The surface that the binder covered on its target, a MAGE domain-containing protein from Paenibacillus, was built mostly from helices, with a smaller contribution from strands. It mixed hydrophobic side chains with many polar and charged ones.

Target sequence: MEQEPTSEPSARLAGAAAGESAFRVPGTLGLQDQALIKEFILLPILLTVLERNRIKIESSTMKLKAAYLEMLDKVMKTVHTDLTAVRRQLRRRGVQVYLETKDEEGIRHLYVYQGYSDRVFLRWVFVEAELRIRFAAYFGYEIH

The binder was a nanobody (VHH) with this starting sequence: EVQLVESGGGLVQAGGSLRLSCVASGITISSNYMAWYRQPPGNERDWVATIGVSGTIYADSVKGRFTVSRDNAKNTLYLQMNSLEPEDTATYYCWDAENDIWGQGTLVTVSS

Predicted starting complex, target first:
């Protein structure tokens, strides 16, 4: 049986496995990478949802309209900051994520990690639930 | 084929101005959520400014100096950069959030 090849993404056999995290399972993502990929997918969607709401507020006759727009713009800046950080972390961890398709059922991405690839499919009902959680967090309130 | 192509980068003295363009082909960007990013040499890509249908948002480091705009007839996004500083030296990219598409970038070098 041949020795492990040289660098990262394949099942390189390190002679010294320290703890339980030394093994790589093909196609398996760690929990942190799964969370980062989820944010990578969801934060751009949140931004487009907030922009559509911004359009509706801008065209309305609601009182304190400028205050609502200022609040929304501040939140969107924070989301951009977080999205930038998510992209940086995925790059540093060697995870690449690509949009493949959107349809009436959901959104599909391809990810590439350590030479392996697989797909993540998020149904729109899941996306909506996750966006609601993030919306509450960004706007500073709790969901009951 | 879908592409975003940036142009207008170059060498400019501190205090000067440049206007960057991002021309879209294969898609229409007139109602898309679009952004400019920049990557300084040896550093990570950072958000600069965003334009939606109705509004614009700027990173604090560029507010008051940079203006993002869009010409729907030309399917083109612009970044007007004024009062340039050496810290603005970077490769500038446009991003279409709707389609997750990036341009290849245009280099801006601001000399002291």
């Amino acid at each position: 049986m041949e020795q492990e090849p040289t660098s990262e993404p394949s099942a390189r056999l390190a002679g010294a496995a320290a703890g339980e995290s030394a093994f790589r399972v093909p196609g398996t993502l760690g929990l942190q990478d799964q969370a980062l990929i989820k944010e990578f997918i969801l934060l751009p969607i949140l931004l487009t949802v907030l922009e559509r709401n911004r359009i509706k507020i801008e065209s309305s006759t609601m009182k304190l309209k400028a205050a609502y727009l200022e609040m929304l713009d501040k939140v969107m800046k924070t989301v951009h900051t977080d999205l930038t950080a998510v992209r940086r972390q995925l790059r540093r961890r060697g995870v690449q994520v690509y949009l493949e398709t959107k349809d009436e059922e959901g959104i599909r991405h391809l990810y590439v990690y350590q030479g392996y690839s697989d797909r993540v499919f998020l149904r729109w009902v899941f996306v909506e639930a996750e966006l609601r959680i993030r919306f509450a967090a960004y706007f500073g309130y709790e969901i009951h | 084929e879908v592409q975003l192509v940036e142009s207008g980068g170059g060498l400019v003295q501190a205090g000067g101005s440049l206007r960057l363009s991002c021309v879209a082909s294969g898609i229409t960007i007139s109602s898309n959520y679009m952004a400019w990013y920049r990557q300084p040499p040896g550093n990570e890509r950072d958000w600069v400014a965003t334009i939606g249908v109705s509004g614009t948002i700027y990173a604090d480091s560029v507010k008051g100096r940079f203006t993002v705009s869009r010409d729907n007839a030309k399917n083109t996004l612009y970044l007007q950069m004024n009062s340039l500083e050496p810290e603005d030296t970077a490769t500038y990219y446009c991003w279409d959030a709707e389609n997750d598409i990036w341009g290849q970038g245009t280099l801006v070098t601001v000399s002291s």

All structures here were computed, and every effect on binding was judged from a model's assessment of the interface rather than measured. Residues were numbered sequentially along each chain, without an antibody numbering scheme.

At the start, the binder's CDR1 and CDR2 loops lay around target Glu51 and His80, while CDR3 reached target Pro44 and Thr48. The framework also took part, with binder Trp47 and Asp60 meeting target Lys77, and binder Tyr37 and Trp102 meeting target Arg87. Each mutant was made from, and compared with, the best design so far, called the incumbent.

The first mutant, Tyr33Glu in CDR1, was predicted to bind far more weakly than the starting design. The tyrosine had rested against target Leu47, Glu51, Met76 and His80, and hydrogen-bonded to that histidine. The mutant could not be placed reliably, but a negative charge probably sat poorly between hydrophobic side chains and another glutamate.

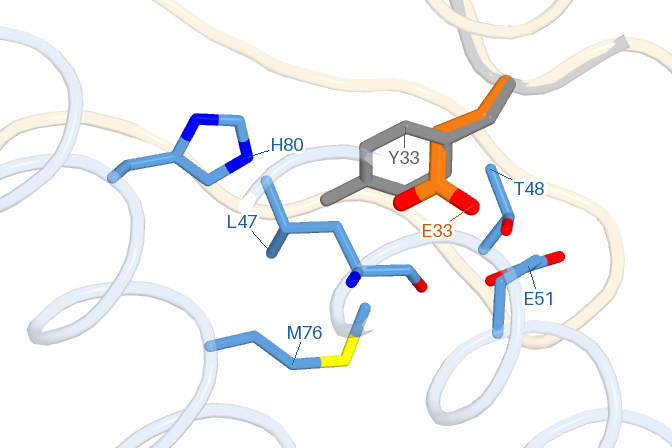
Tyr33Glu is overlaid on the earlier pose near target Leu47, Glu51, Met76 and His80, with the old side chain gray, the new one orange and target residues blue. These views use one predicted model apiece and draw its polar contacts as dashes; the text counts only contacts that most of the models share.

Ala97Val with Glu98Met, both in CDR3, came out far behind in the prediction. The alanine had only grazed target Thr48, whereas the glutamate had leaned on it, formed a salt bridge with target Arg52 and made a backbone hydrogen bond to target Lys102. No dependable pose emerged. Methionine could not supply a salt bridge, though either substitution might have been responsible.

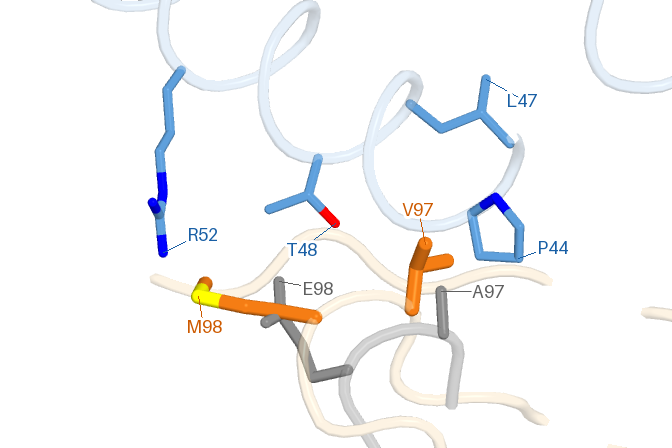
Ala97Val and Glu98Met appear with target Pro44, Leu47, Thr48 and Arg52.

Combining Gly55Leu in CDR2 with Glu98Asp was expected to hurt greatly. The glycine had scarcely reached target Arg54, and the mutant's position on the target was uncertain. Leucine might have crowded or strained the loop, or aspartate might have kept the charge while lacking glutamate's reach.

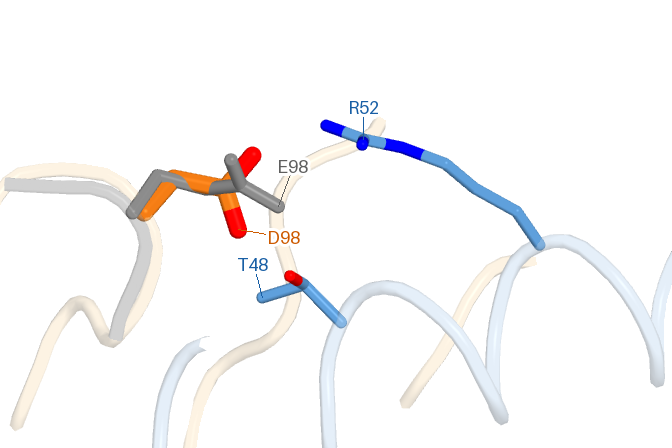
Glu98Asp is overlaid on the earlier pose beside target Thr48 and Arg52.

Val53His, in CDR2, underperformed severely in silico. Valine had made hydrophobic contact with target Ile55 while its backbone hydrogen-bonded to target Glu51. The histidine mutant gave no trustworthy pose, perhaps because a larger, polar ring was a poor partner for isoleucine.

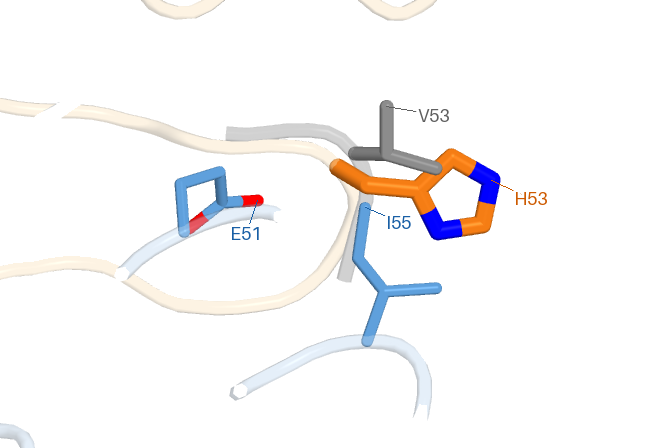
Val53His is shown with target Glu51 and Ile55.

With Ala97Asn alone, the nanobody was predicted to bind far more tightly. Where alanine had hardly touched target Thr48, asparagine hydrogen-bonded to it, and also lay against target Pro44 and bonded to its backbone. A short amide, able to donate and accept hydrogen bonds, seemed well matched to this polar spot. The gain came even though binder Glu98 lost its salt bridge to target Arg52. This mutant became the incumbent.

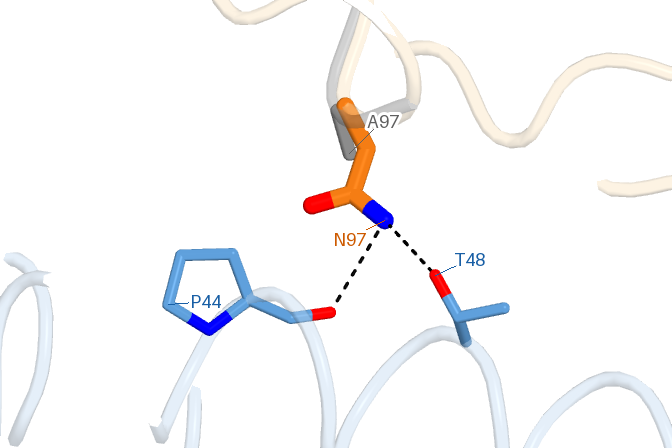
Ala97Asn is shown with target Pro44 and Thr48.

The CDR2 pair Thr50His and Gly52Arg came out far behind the new incumbent in the prediction. Threonine had touched and hydrogen-bonded to target His80, and glycine had just brushed target Glu51. The mutant had no reliable pose. Both substitutions added bulk close to the target, so crowding was a plausible cause.

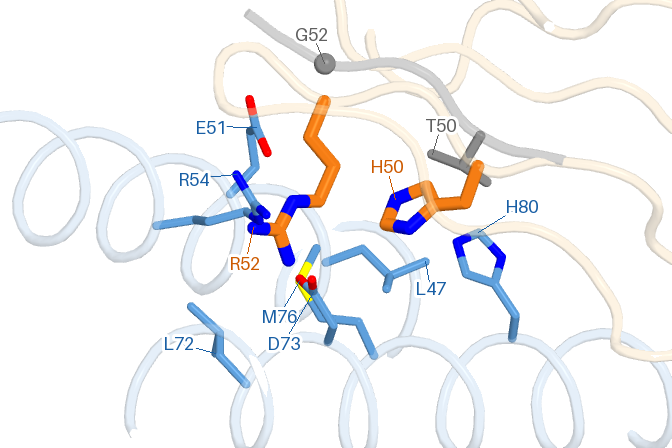
Thr50His and Gly52Arg are overlaid on the earlier pose among target residues including Glu51, Met76 and His80.

A mutant carrying Asn97Thr and Glu98Gln underperformed by a wide margin in silico. Threonine bonded to target Glu51 instead of Pro44 and Thr48, and glutamine lost the backbone bond to target Lys102. The binder shifted, and its Tyr33 left target Leu47 and His80 while picking up Ile55. The new contacts apparently did not make up for the old arrangement.

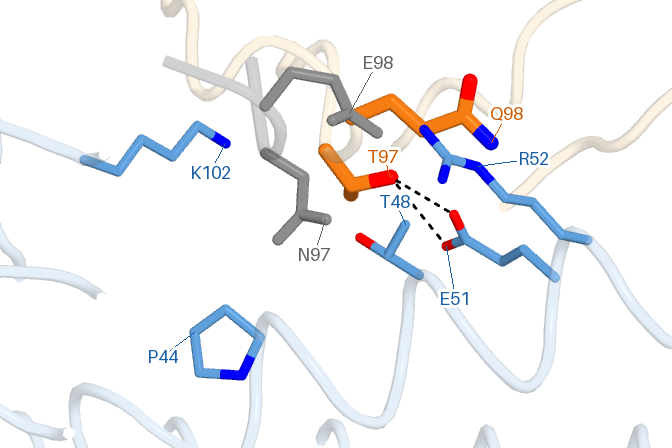
Asn97Thr and Glu98Gln appear with target Pro44, Thr48, Glu51, Arg52 and Lys102.

Gly55Ser was expected to help. Glycine had offered almost no contact, but serine hydrogen-bonded to target Glu51 through both backbone and side chain, and rested on target Arg54. Neighbouring binder Ser54 gained packing against that arginine and a bond to target Glu58, although binder Ile57 lost touch with target Asp73. A small hydroxyl side chain appeared to suit this charged patch, and Gly55Ser joined Ala97Asn in the incumbent.

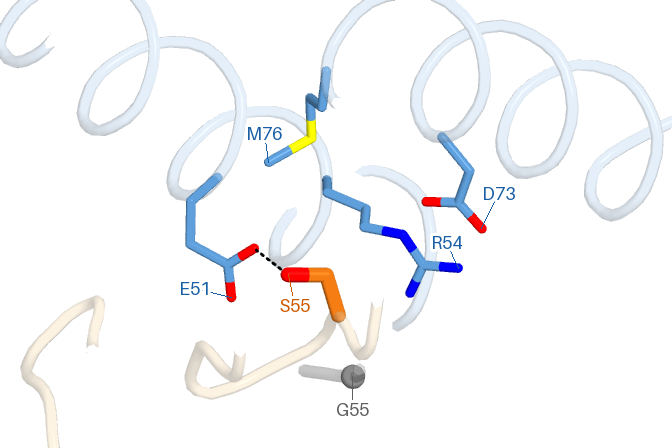
Gly55Ser is shown with target Glu51, Arg54, Asp73 and Met76.

Tyr33His together with Ser54Asn in CDR2 was predicted to bind much more weakly. Tyrosine had covered the patch around target Leu47 and His80, while serine had hydrogen-bonded to target Glu51, Arg54 and Glu58. Disturbing that network might have been costly, but the mutant's pose was unresolved and neither substitution was tested alone.

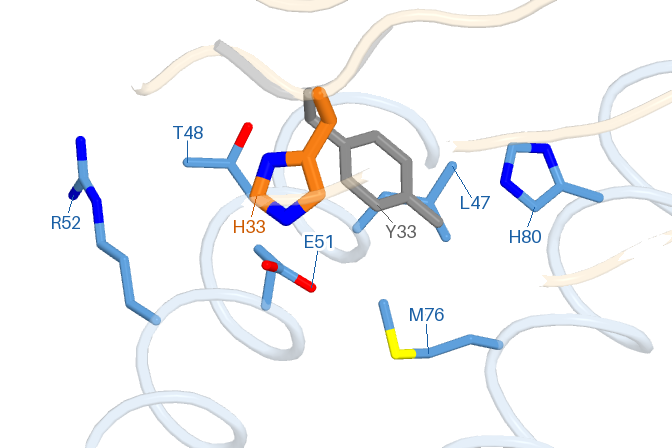
Tyr33His is overlaid on the earlier pose near target residues including Leu47, Glu51, Met76 and His80.

In CDR3, Trp95Asp was expected to hurt badly. The broad indole ring had lain against target Pro44 and Arg87, and without it no convincing complex was found. Aspartate could in principle have paired with the arginine, so the result suggested that packing surface mattered more here than opposite charge.

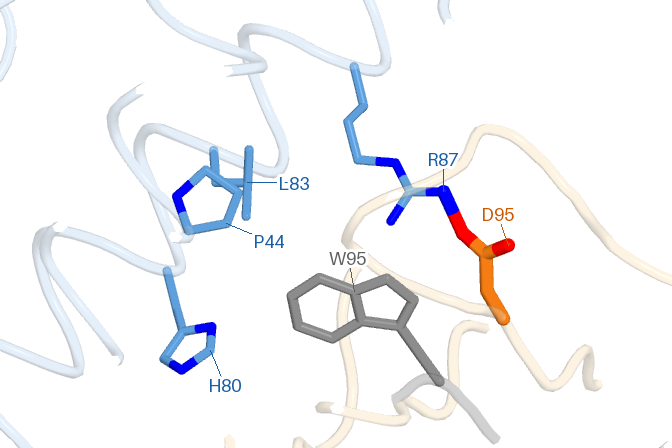
Trp95Asp is shown with target Pro44, His80, Leu83 and Arg87.

Thr50Val with Asn97Arg fell far behind in the prediction. Valine still touched target His80 but had no hydroxyl to bond with it. Arginine kept the bonds to target Pro44 and Thr48 and added packing on Leu47 and Thr48, while binder Asp100 gained a salt bridge to target Arg87. However, binder Ser54 lost its packing and Ser55 its backbone bond to target Glu51, so a looser CDR2 might have outweighed those additions.

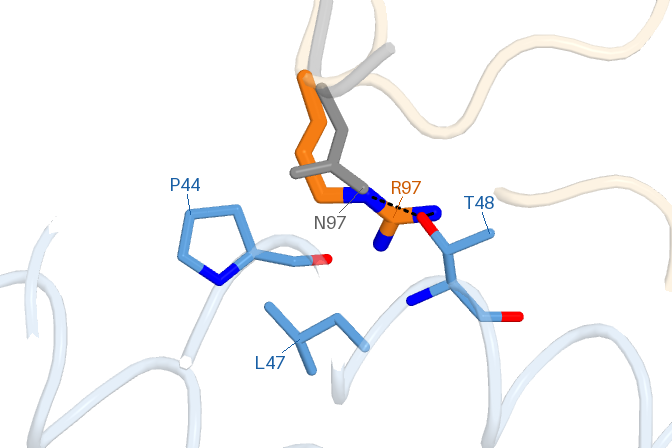
Asn97Arg appears with target Pro44, Leu47 and Thr48.

Tyr58Glu, in CDR2, underperformed in silico. Both side chains only skimmed target Lys77, so direct contacts did not explain the result. The effect might have been indirect: binder Ser54 lost hydrogen bonds to target Glu51 and Arg54, even as binder Ile57 regained contact with target Asp73.

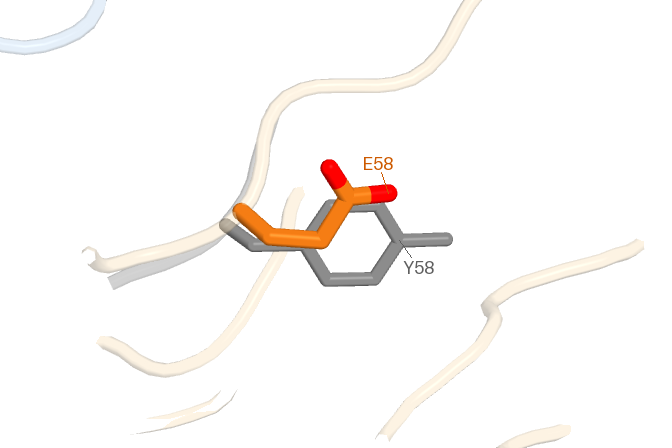
Tyr58Glu is shown with no target residue close enough to be drawn.

The Asn97Lys mutant was predicted to bind far more weakly. Lysine still touched target Pro44 and bonded to target Thr48, but the bond to the proline's backbone disappeared, as did the contact between binder Trp95 and that proline. A long, charged side chain seemed unable to reproduce the fit of the compact amide.

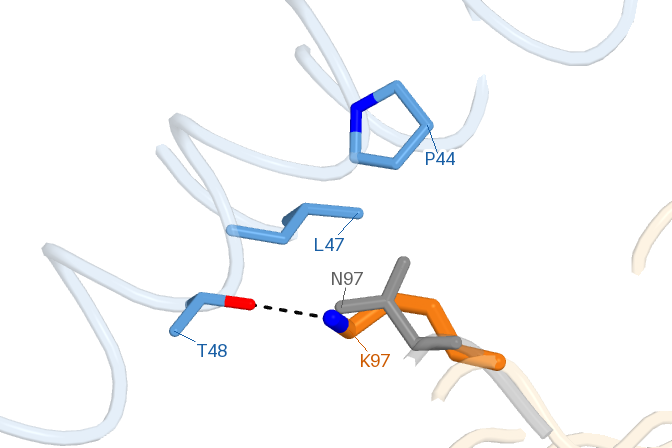
Asn97Lys is shown with target Pro44, Leu47 and Thr48.

Asn97Arg on its own also came out far behind in the prediction. This time no reliable pose showed whether the bonds to target Pro44 and Thr48 survived. Arginine was therefore unfavorable even with binder Thr50 intact, and the earlier double mutant could not be taken as evidence against Thr50Val.

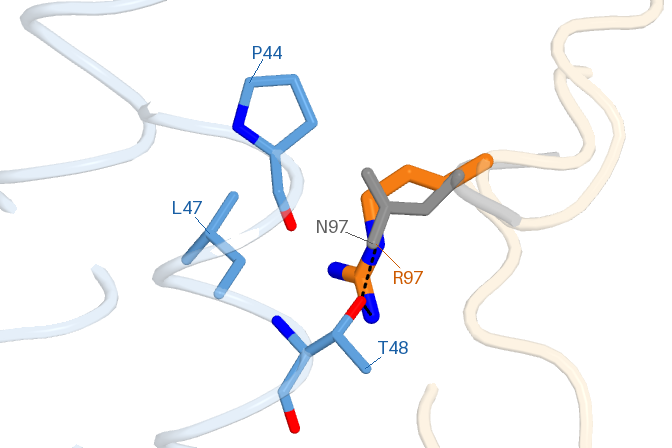
Asn97Arg is drawn beside target Pro44, Leu47 and Thr48.

Tyr33Thr combined with Ile57Leu in CDR2 outperformed the incumbent in silico. Threonine gave up the tyrosine's broad packing and its bond to target His80, retaining only a glancing contact with target Glu51. Leucine lay against target Asp73 and Met76, where isoleucine had met Met76 and Lys77. Binder Ser54 traded its bond to target Glu58 for one to Glu51, and binder Glu98 settled against target Thr48, while binder Ser54 and Trp95 lost some packing.

These contacts did not clearly explain the gain, and neither substitution could be credited alone. The tyrosine was nevertheless dispensable in this setting, so loss of its ring was probably not the whole reason for the Tyr33Glu result. Both substitutions were carried forward.

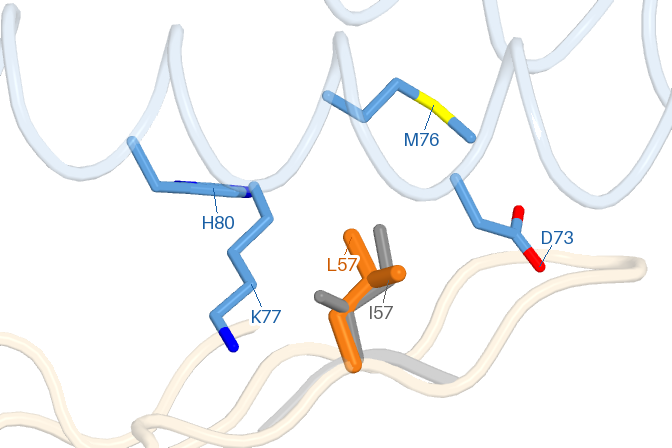
Ile57Leu is shown with target Asp73, Met76, Lys77 and His80.

Pairing Asn97Lys with Glu98Val was expected to hurt severely. In the incumbent, the asparagine bonded to target Pro44 and Thr48, and the glutamate to target Thr48 and, through its backbone, Lys102. The mutant could not be positioned with confidence. Lysine had already fared poorly alone, which left valine's contribution unknown.

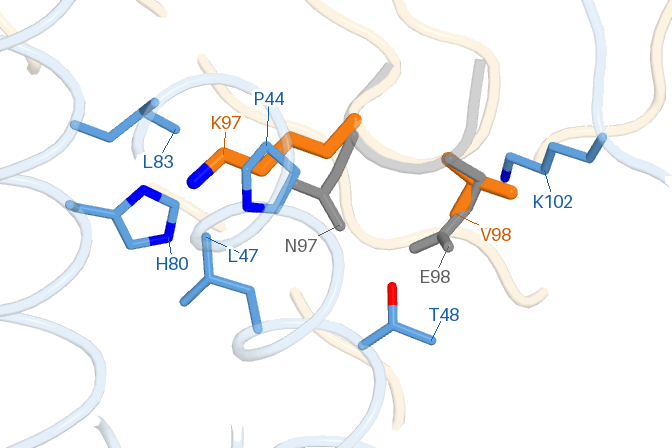
Asn97Lys and Glu98Val are overlaid on the earlier pose near target residues including Pro44, Thr48 and Lys102.

The best design overall carried Tyr33Thr, Gly55Ser, Ile57Leu and Ala97Asn. It had a confidently modelled interface and was predicted to bind far more tightly than the starting nanobody.

Final sequence: EVQLVESGGGLVQAGGSLRLSCVASGITISSNTMAWYRQPPGNERDWVATIGVSSTLYADSVKGRFTVSRDNAKNTLYLQMNSLEPEDTATYYCWDNENDIWGQGTLVTVSS

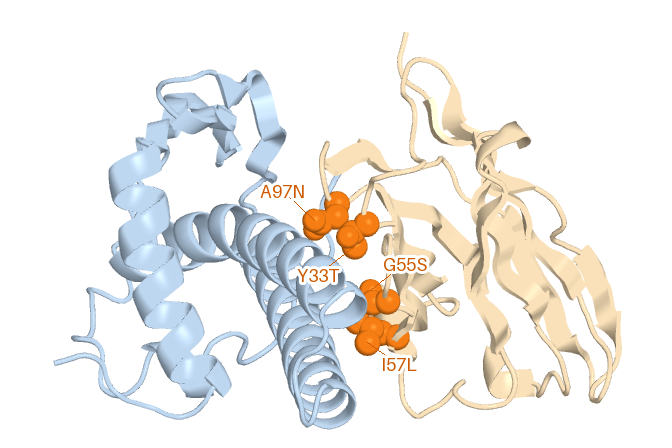
The whole final complex is shown with the target pale blue, the binder pale orange and side chains that differ from the start as orange spheres.

Taken together, the predictions favored compact hydrogen-bonding side chains on the binder, above all asparagine at 97, facing target Pro44 and Thr48, and then serine at 55, facing target Glu51. They also favored keeping binder Trp95 as a broad surface against target Arg87, and binder Val53 as a small hydrophobic partner for target Ile55. Binder Thr33 and Leu57 were favored as a pair. Binder Thr50, Ser54 and Glu98 supplied further hydrogen bonds, although none was changed alone, and the framework contacts with target Lys77, His80, Arg87, Arg88 and Arg92 went untested.

The predictions argued against lysine or arginine at binder position 97, acidic residues at 33, 58 or 95, histidine at 53, and added bulk at 50 and 52 together. What they favored on this surface was short polar side chains placed within reach of their partners, with the neighbouring tryptophan and valine left in place.